Researcher: The target is the 50S ribosomal protein L7Ae-like protein from Bacillota: MPERLHTDRKLIGTKQVLKALKAGQVAAVYVADDAAPMLREPLVEQCRDAGVEVIPVATMKELGKLCQIHVGAACAALLR

The starting nanobody, numbered sequentially along its chain, is: QVQLQESGGGLVQAGGSLRLSCAASGNISSSDAVGWYRQAPGKERELVAGILPGGLLFYADSVKGRFTISRDNAKNTVYLQMNSLKPEDTAVYYCAVDKTFPYTGRVKKDYWGQGTQVTVSS

Structure prediction before any mutation:
């Protein structure tokens, strides 16, 4: 699981992830459980509608670490 | 800094309509989310509708087909058109803005209005 985000083929952040989901370019989405509801709930719905796997991560801090960045992240996408 | 002021609430009969307005001051970018939450007495606050980063619209299942969110960028105002209102829509409605860091999507800061009461009588 954590190793999947150690790749160049990822997007970080809600706007970029939603855009890529609409374009059919996403294999899976990681979502932080403590992300704001206005970001998290629609993202999960979009993933469900697109048949894209949703992988929960407990915190934005933890997801940031998985993405190998120095700040927290609300979500990240693995690209196809 | 963003300041938000809701208006348009009130008492309405079931089946009726109301339009809520949320006047915003300050900058709201395409990376930010804006929307409406509601909180009924004794319940948790819940997301009702939103305009997501990039412009995607979201509606809670309980309001789909009845509520419409929109925005007038010239007036820096967000609207919630509520049609076919039901007594269970009775709540305080809050406008909210989640300002995000552009590159990560992490919420930097959220801003809330004072709330406007909507009461739907049967």
């Amino acid at each position: 699981m954590p190793e999947r985000l150690h790749t160049d083929r990822k997007l970080i952040g809600t706007k970029q992830v939603l855009k890529a989901l609409k374009a059919g370019q996403v294999a899976a989405v990681y979502v932080a459980d403590d992300a704001a509801p206005m970001l998290r709930e629609p993202l999960v719905e979009q993933c469900r509608d697109a048949g894209v796997e949703v992988i929960p991560v407990a915190t934005m801090k933890e997801l940031g670490k998985l993405c190998q960045i120095h700040v927290g992240a609300a979500c990240a996408a693995l690209l196809r | 800094q963003v300041q938000l002021q809701e208006s348009g609430g009130g008492l309405v009969q079931a089946g009726g309509s109301l339009r809520l307005s949320c006047a915003a001051s300050g900058n709201i970018s395409s990376s930010d989310a804006v929307g409406w939450y509601r909180q009924a007495p004794g319940k948790e606050r819940e997301l009702v509708a939103g305009i997501l980063p990039g412009g995607l619209l979201f509606y809670a299942d309980s309001v789909k087909g009845r509520f419409t969110i929109s925005r007038d960028n010239a007036k820096n105002t967000v609207y919630l058109q509520m049609n076919s209102l039901k007594p269970e829509d009775t709540a305080v409605y809050y406008c909210a803005v989640d300002k995000t860091f552009p590159y990560t999507g992490r919420v930097k800061k959220d801003y809330w209005g004072q709330g406007t009461q909507v009461t739907v009588s049967s």

Modeller: Every structure and effect here comes from a model's prediction of the interface, not from measurement.

Researcher: The first step is F58R, in the binder's CDR2. Is that a gain or a loss for binding?

Modeller: A large predicted loss, so the starting design remains the current lead. F58 lies against the target's E41, P42 and E45. Arginine might seem suited to two glutamates, but the model cannot place this variant reliably. I infer that the flat ring matters more here than a complementary charge.

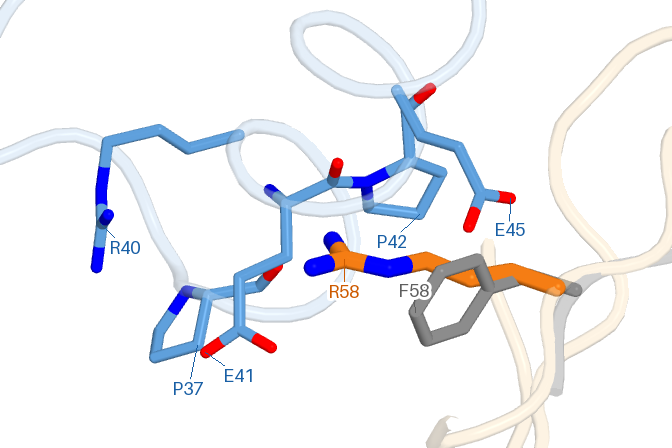
F58R overlaid on the earlier pose near target E41, P42 and E45, with the old side chain gray, the new one orange and target residues blue. In every panel, a dashed line is a polar contact in that particular model; a bond that most other predictions lack is treated as absent in the text.

Researcher: Is F58Y, together with R106T in CDR3, bad news for binding?

Modeller: No, predicted binding rises, and this becomes the current lead. Y58 keeps the ring's three contacts. The shorter, uncharged T106 reaches the target's M60 and G72, as arginine did, and adds A73 and A74, while binder L56 picks up target L18. Either mutation could be responsible.

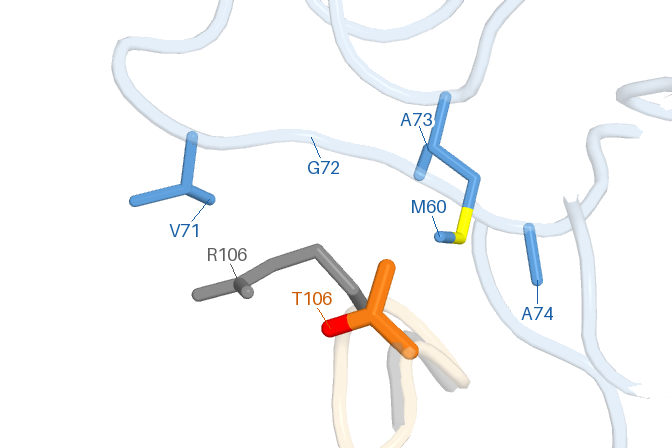
R106T beside target M60, G72, A73 and A74.

Researcher: Is K109Y, in CDR3, tolerated without loss of affinity?

Modeller: No, predicted affinity falls sharply, and the mutation is dropped. K109 has no lasting contact with the target, yet the tyrosine variant has no dependable binding pose. The contacts don't explain it.

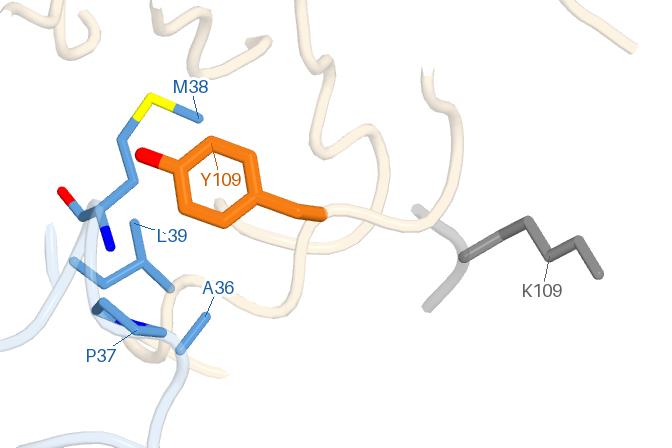
K109Y overlaid on the earlier pose near target A36, P37, M38 and L39.

Researcher: Does G54S, in CDR2, help or hurt?

Modeller: It seems to hurt, so the current lead stands. Glycine grazes the target's K15, and serine makes no stable contact. Binder P53 also loses target T14 and L39, and binder T106 loses A73. A small polar group may disturb the loop while offering nothing in return.

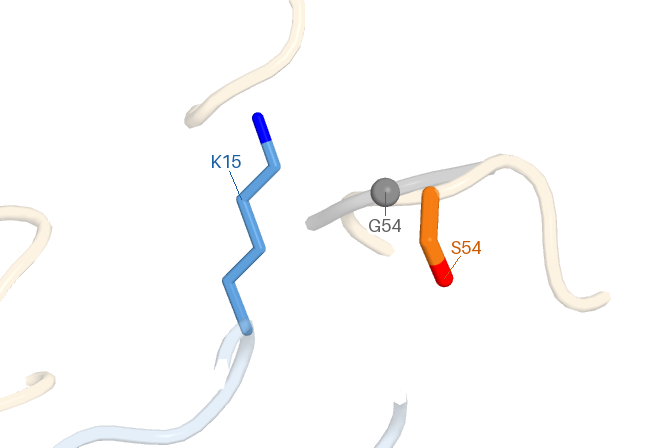
G54S near target K15.

Researcher: Is G54L, at the same position, bad news?

Modeller: No, binding is predicted to improve, making this the current lead. Leucine reaches the target's K15, L18 and K19. Binder Y58 gains a hydrogen bond to target E41, though P53 loses its contact with L39. Lysines have long hydrocarbon stems, so this stretch of helix probably offers a greasy surface that leucine can cover and serine cannot.

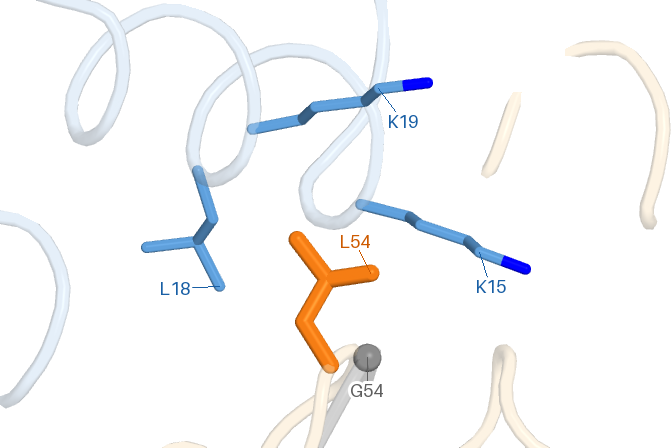
G54L beside target K15, L18 and K19.

Researcher: Does affinity survive S30H and S31R in CDR1, combined with Y58W?

Modeller: No, modelled affinity drops steeply, and all three are discarded. H30 only brushes the target's K15, where serine made a hydrogen bond, and R31 loses even the faint contact S31 had there. W58 covers the same residues as tyrosine, moving its hydrogen bond from E41 to E45. Binder L52, P53 and L54 each lose a contact too. The broken bond to K15 is one suspect, but no mutation is isolated.

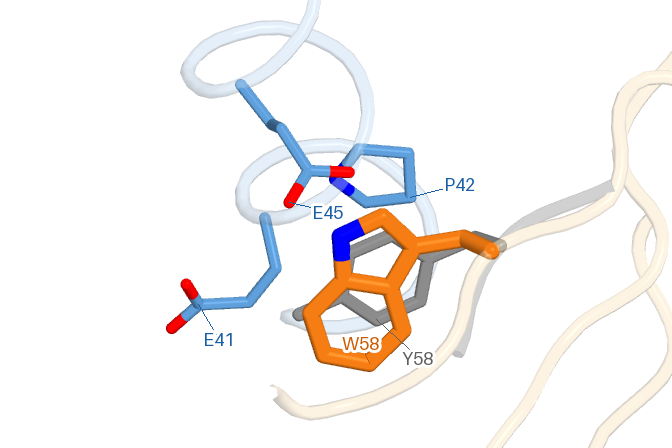
Y58W beside target E41, P42 and E45.

Researcher: Is P53A, in CDR2, a gain or a loss?

Modeller: A predicted loss, so proline stays. It rests against the target's T14 and K15, whereas alanine only skims those two and L18. Binder T106 gains contacts, but hydrogen bonds disappear from framework Y37 to the backbone of target M38, and from Y58 to E41. Proline plausibly supplies both contact surface and a stiff loop.

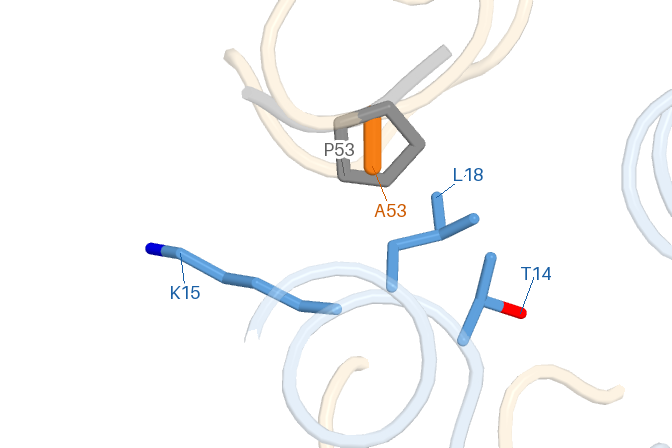
P53A near target T14, K15 and L18.

Researcher: Does D110S, in CDR3, spell trouble?

Modeller: Yes, predicted binding suffers, and aspartate stays. Neither residue holds a contact with the target. Elsewhere, binder L52 loses target L39, P53 loses T14, and Y58 loses its hydrogen bond, while T106 gains M60. Any effect is presumably indirect, perhaps through the shape of CDR3.

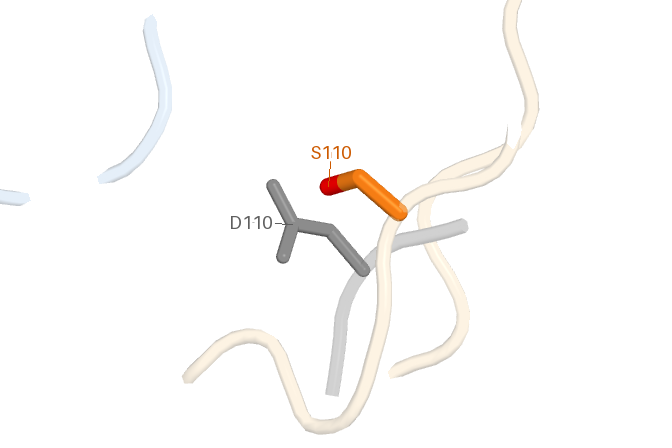
D110S, with no target residue close enough to be drawn.

Researcher: Are S31T in CDR1 and G105L and T106P in CDR3 tolerated?

Modeller: No, expected affinity is far lower, and the current lead is unchanged. L105 reaches the target's V71, where glycine only grazed G13 and T14. But P106 gives up threonine's contact with G72, and T31 drifts from K15. Binder S30 and P53 also let go of K15, and P53 of T14. Replacing a flexible glycine and adding a rigid proline next door may reshape the loop.

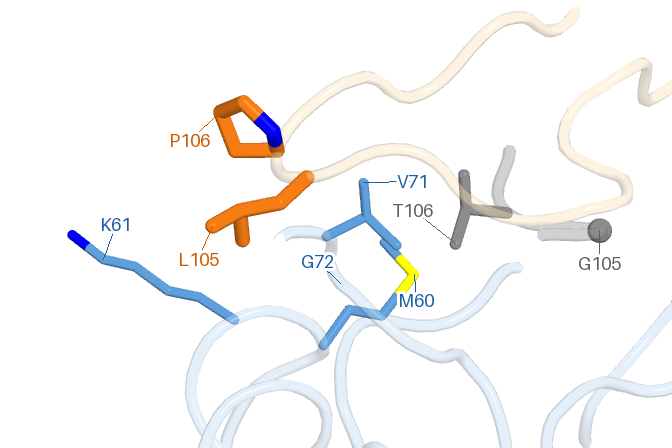
T106P and G105L near target M60, V71 and G72, with the old binder overlaid on the new pose.

Researcher: Would you call V34L, in CDR1, plus Y58V a gain or a loss?

Modeller: A heavy predicted loss, and neither is kept. V34 only just meets the target's M38, while Y58 covers E41, P42 and E45. The variant has no trustworthy pose to inspect. Valine lacks tyrosine's broad face and hydroxyl, which is a likely cost, though V34L may contribute.

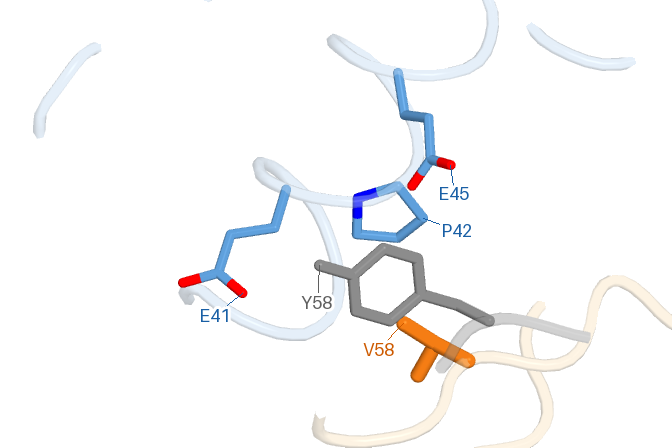
Y58V near target E41, P42 and E45.

Researcher: Are D98V, K108E and K109Y, all in CDR3, bad news?

Modeller: No, computed binding rises, and all three enter the current lead. D98 touches only the target's M38, whereas valine contacts A36, M38 and L39. Binder T106 also gains target V71. Positions 108 and 109 make no lasting contact before or after. Putting a nonpolar group in place of a charge on that greasy patch is an appealing explanation, but it isn't isolated. K109Y was very damaging alone, so its effect seems to depend on the surrounding sequence.

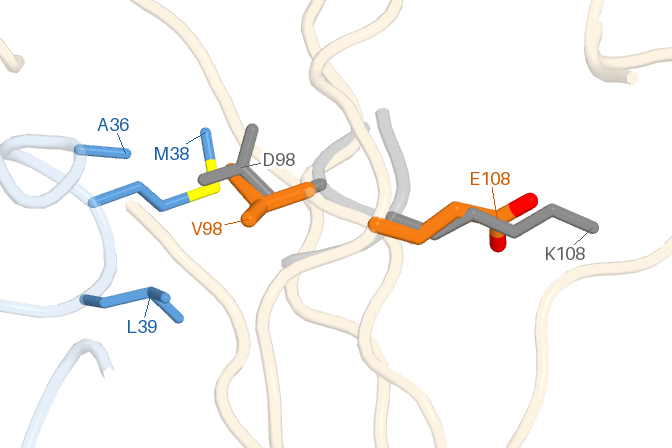
D98V and K108E, with target A36, M38 and L39.

Researcher: Can the binder take S30E and G35N in CDR1, with Y58H, and keep its affinity?

Modeller: No, the prediction is much worse, so none carries forward. S30 donates or accepts a hydrogen bond at the target's K15, G35 sits at the edge of M38, and Y58 covers the E41 patch. With no credible pose for the variant, I can't separate crowding near M38 from the smaller, more polar ring or the replaced serine.

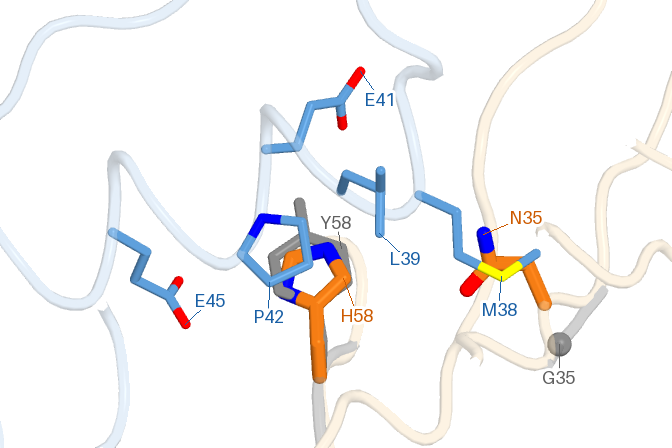
Y58H and G35N overlaid on the earlier pose near target M38, L39, E41, P42 and E45.

Researcher: Which way does P53D move binding?

Modeller: Down, by prediction, so proline stays. Aspartate forms a salt bridge with the target's K15 but lacks proline's contact with T14. Binder S30 loses its hydrogen bond to K15, and L54 loses its contact there. The new charge pair seems a poor trade for those interactions. As with alanine, losing proline's rigidity may also matter.

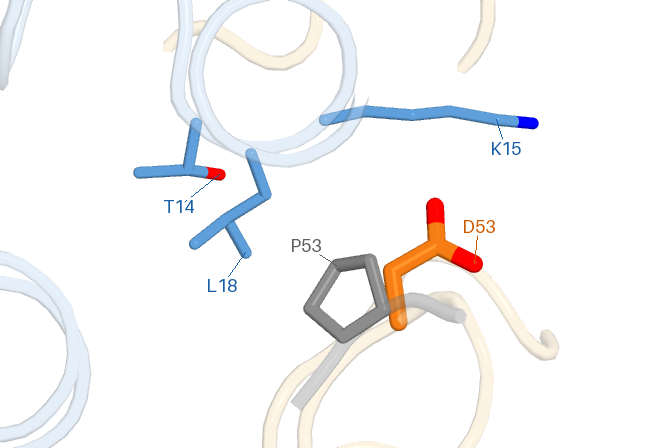
P53D beside target T14, K15 and L18.

Researcher: Is S30G, with L52Y and L56V in CDR2, bad for binding?

Modeller: Yes, modelled binding weakens, and the current lead holds. L52 touches only the target's P42, while tyrosine adds T14, L18, L39, L43 and a hydrogen bond to the L39 backbone. V56 retains leucine's contacts with L18 and Q46. G30, however, cannot make serine's hydrogen bond to K15. That loss may outweigh the additions, or tyrosine may be too bulky. More contacts need not mean a better design.

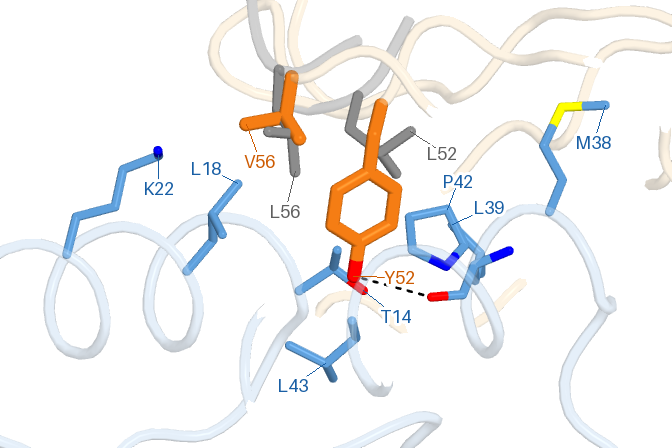
L52Y and L56V near target T14, L18, L39, P42 and L43.

Researcher: Is Y58K with D110M tolerated?

Modeller: No, predicted affinity falls a long way, and both are left behind. K58 makes a salt bridge to the target's E45 and still touches P42, but loses E41. M110, like aspartate in the current lead, only brushes A36. In the binder's framework, Y37 loses target P37 and L47 loses E41, although D61 moves away from the like-charged E45. This echoes F58R, suggesting that charge cannot replace the ring, though D110M may share the blame.

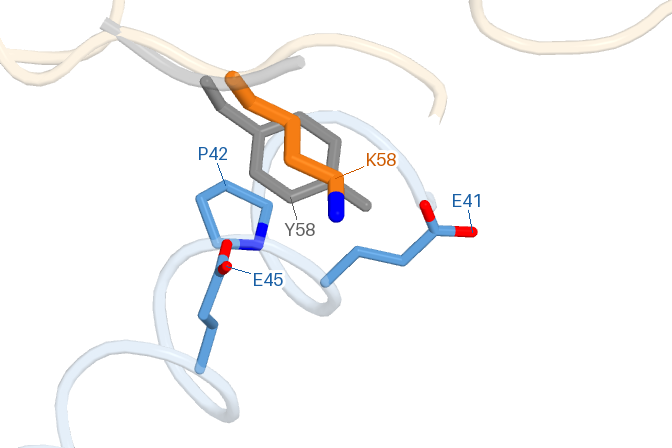
Y58K beside target E41, P42 and E45.

Researcher: Do L54M and Y58L in CDR2, with V107F in CDR3, add up to a gain or a loss?

Modeller: A large computed loss, so the current lead stays. All three replace residues in contact with the target: L54 at K15, L18 and K19, Y58 at the E41 patch, and V107 at M60. The model finds no convincing pose. The new side chains are all hydrophobic, so shape may be the problem, but I can't say at which position.

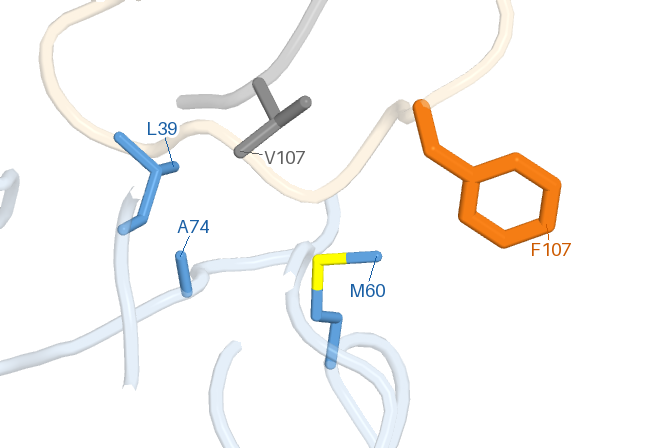
V107F overlaid on the earlier pose near target L39, M60 and A74.

Researcher: Is L52M, with A96Y and P102Q in CDR3, bad news?

Modeller: Yes, predicted binding suffers badly, and none is retained. M52 adds the target's L18 and L39 to P42. Y96 presses against M38, which alanine only grazed, and Q102 shifts a faint contact from Q16 to I12 and G13. Binder T100 and T104 gain interactions, but Y37 loses target P37, V98 loses A36 and T106 loses V71. Extra bulk near M38 might displace its neighbours, though the contacts don't settle the cause.

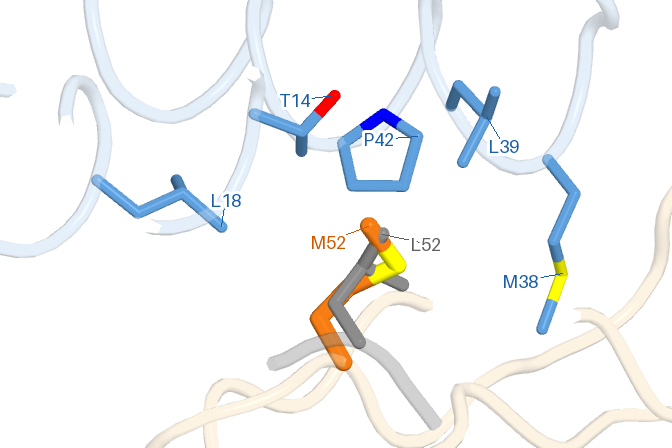
L52M near target L18, L39 and P42.

Researcher: Does affinity hold with P53T, Y58I and D110P?

Modeller: No, it is expected to fall greatly, and these are dropped. In the current lead, P53 meets the target's T14 and K15, Y58 covers E41, P42 and E45, and D110 skims A36. The variant's placement is too uncertain to read contacts from. Earlier single mutations at all three positions did poorly, so any could contribute.

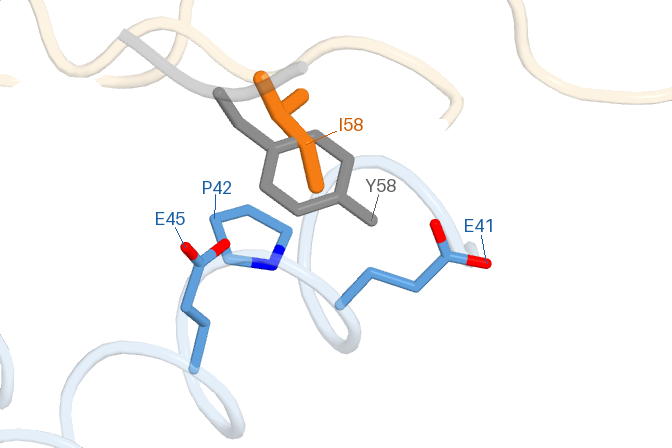
Y58I near target E41, P42 and E45.

Researcher: Which design is best overall?

Modeller: The one carrying G54L, F58Y, D98V, R106T, K108E and K109Y. It is predicted to bind far better than the start, with a confidently modelled interface.

Its sequence is: QVQLQESGGGLVQAGGSLRLSCAASGNISSSDAVGWYRQAPGKERELVAGILPLGLLYYADSVKGRFTISRDNAKNTVYLQMNSLKPEDTAVYYCAVVKTFPYTGTVEYDYWGQGTQVTVSS

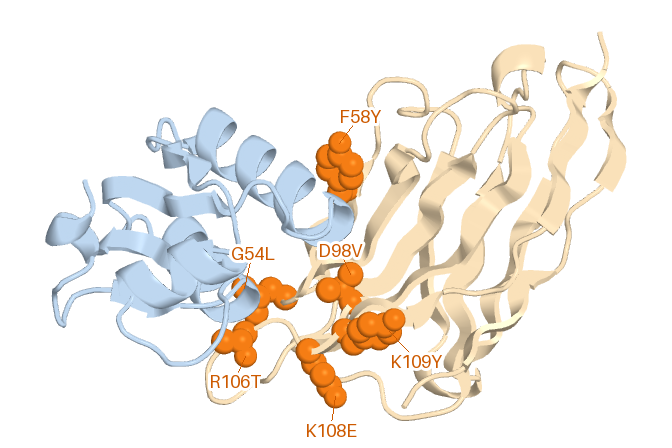
The whole final complex, with the target pale blue, the binder pale orange and side chains that differ from the start as orange spheres.

Researcher: What does this target want from a binder?

Modeller: The predictions favor nonpolar cover for its helices. Target M38 is surrounded by binder A33, Y37, L47 and V98, with Y37 hydrogen bonding to its backbone. The E41, P42 and E45 patch favors tyrosine or phenylalanine at binder position 58, with L52 on P42 and framework K64 pairing with E45. The T14 to K19 stretch favors a hydrogen-bonding serine at 30, proline at 53 and leucine at 54, with L56 bridging target L18 and Q46. In CDR3, the modestly sized T106 and V107 meet target V71 and M60.

The predictions argue against trading the ring at 58 or the proline at 53 for a charge, and against serine at 54. Every design that replaces S30 or adds bulk at 34, 35 or 96 near target M38 also fares worse, though always alongside other mutations. Even binder positions 109 and 110 need care, since predicted binding can fall without any direct contact being lost there.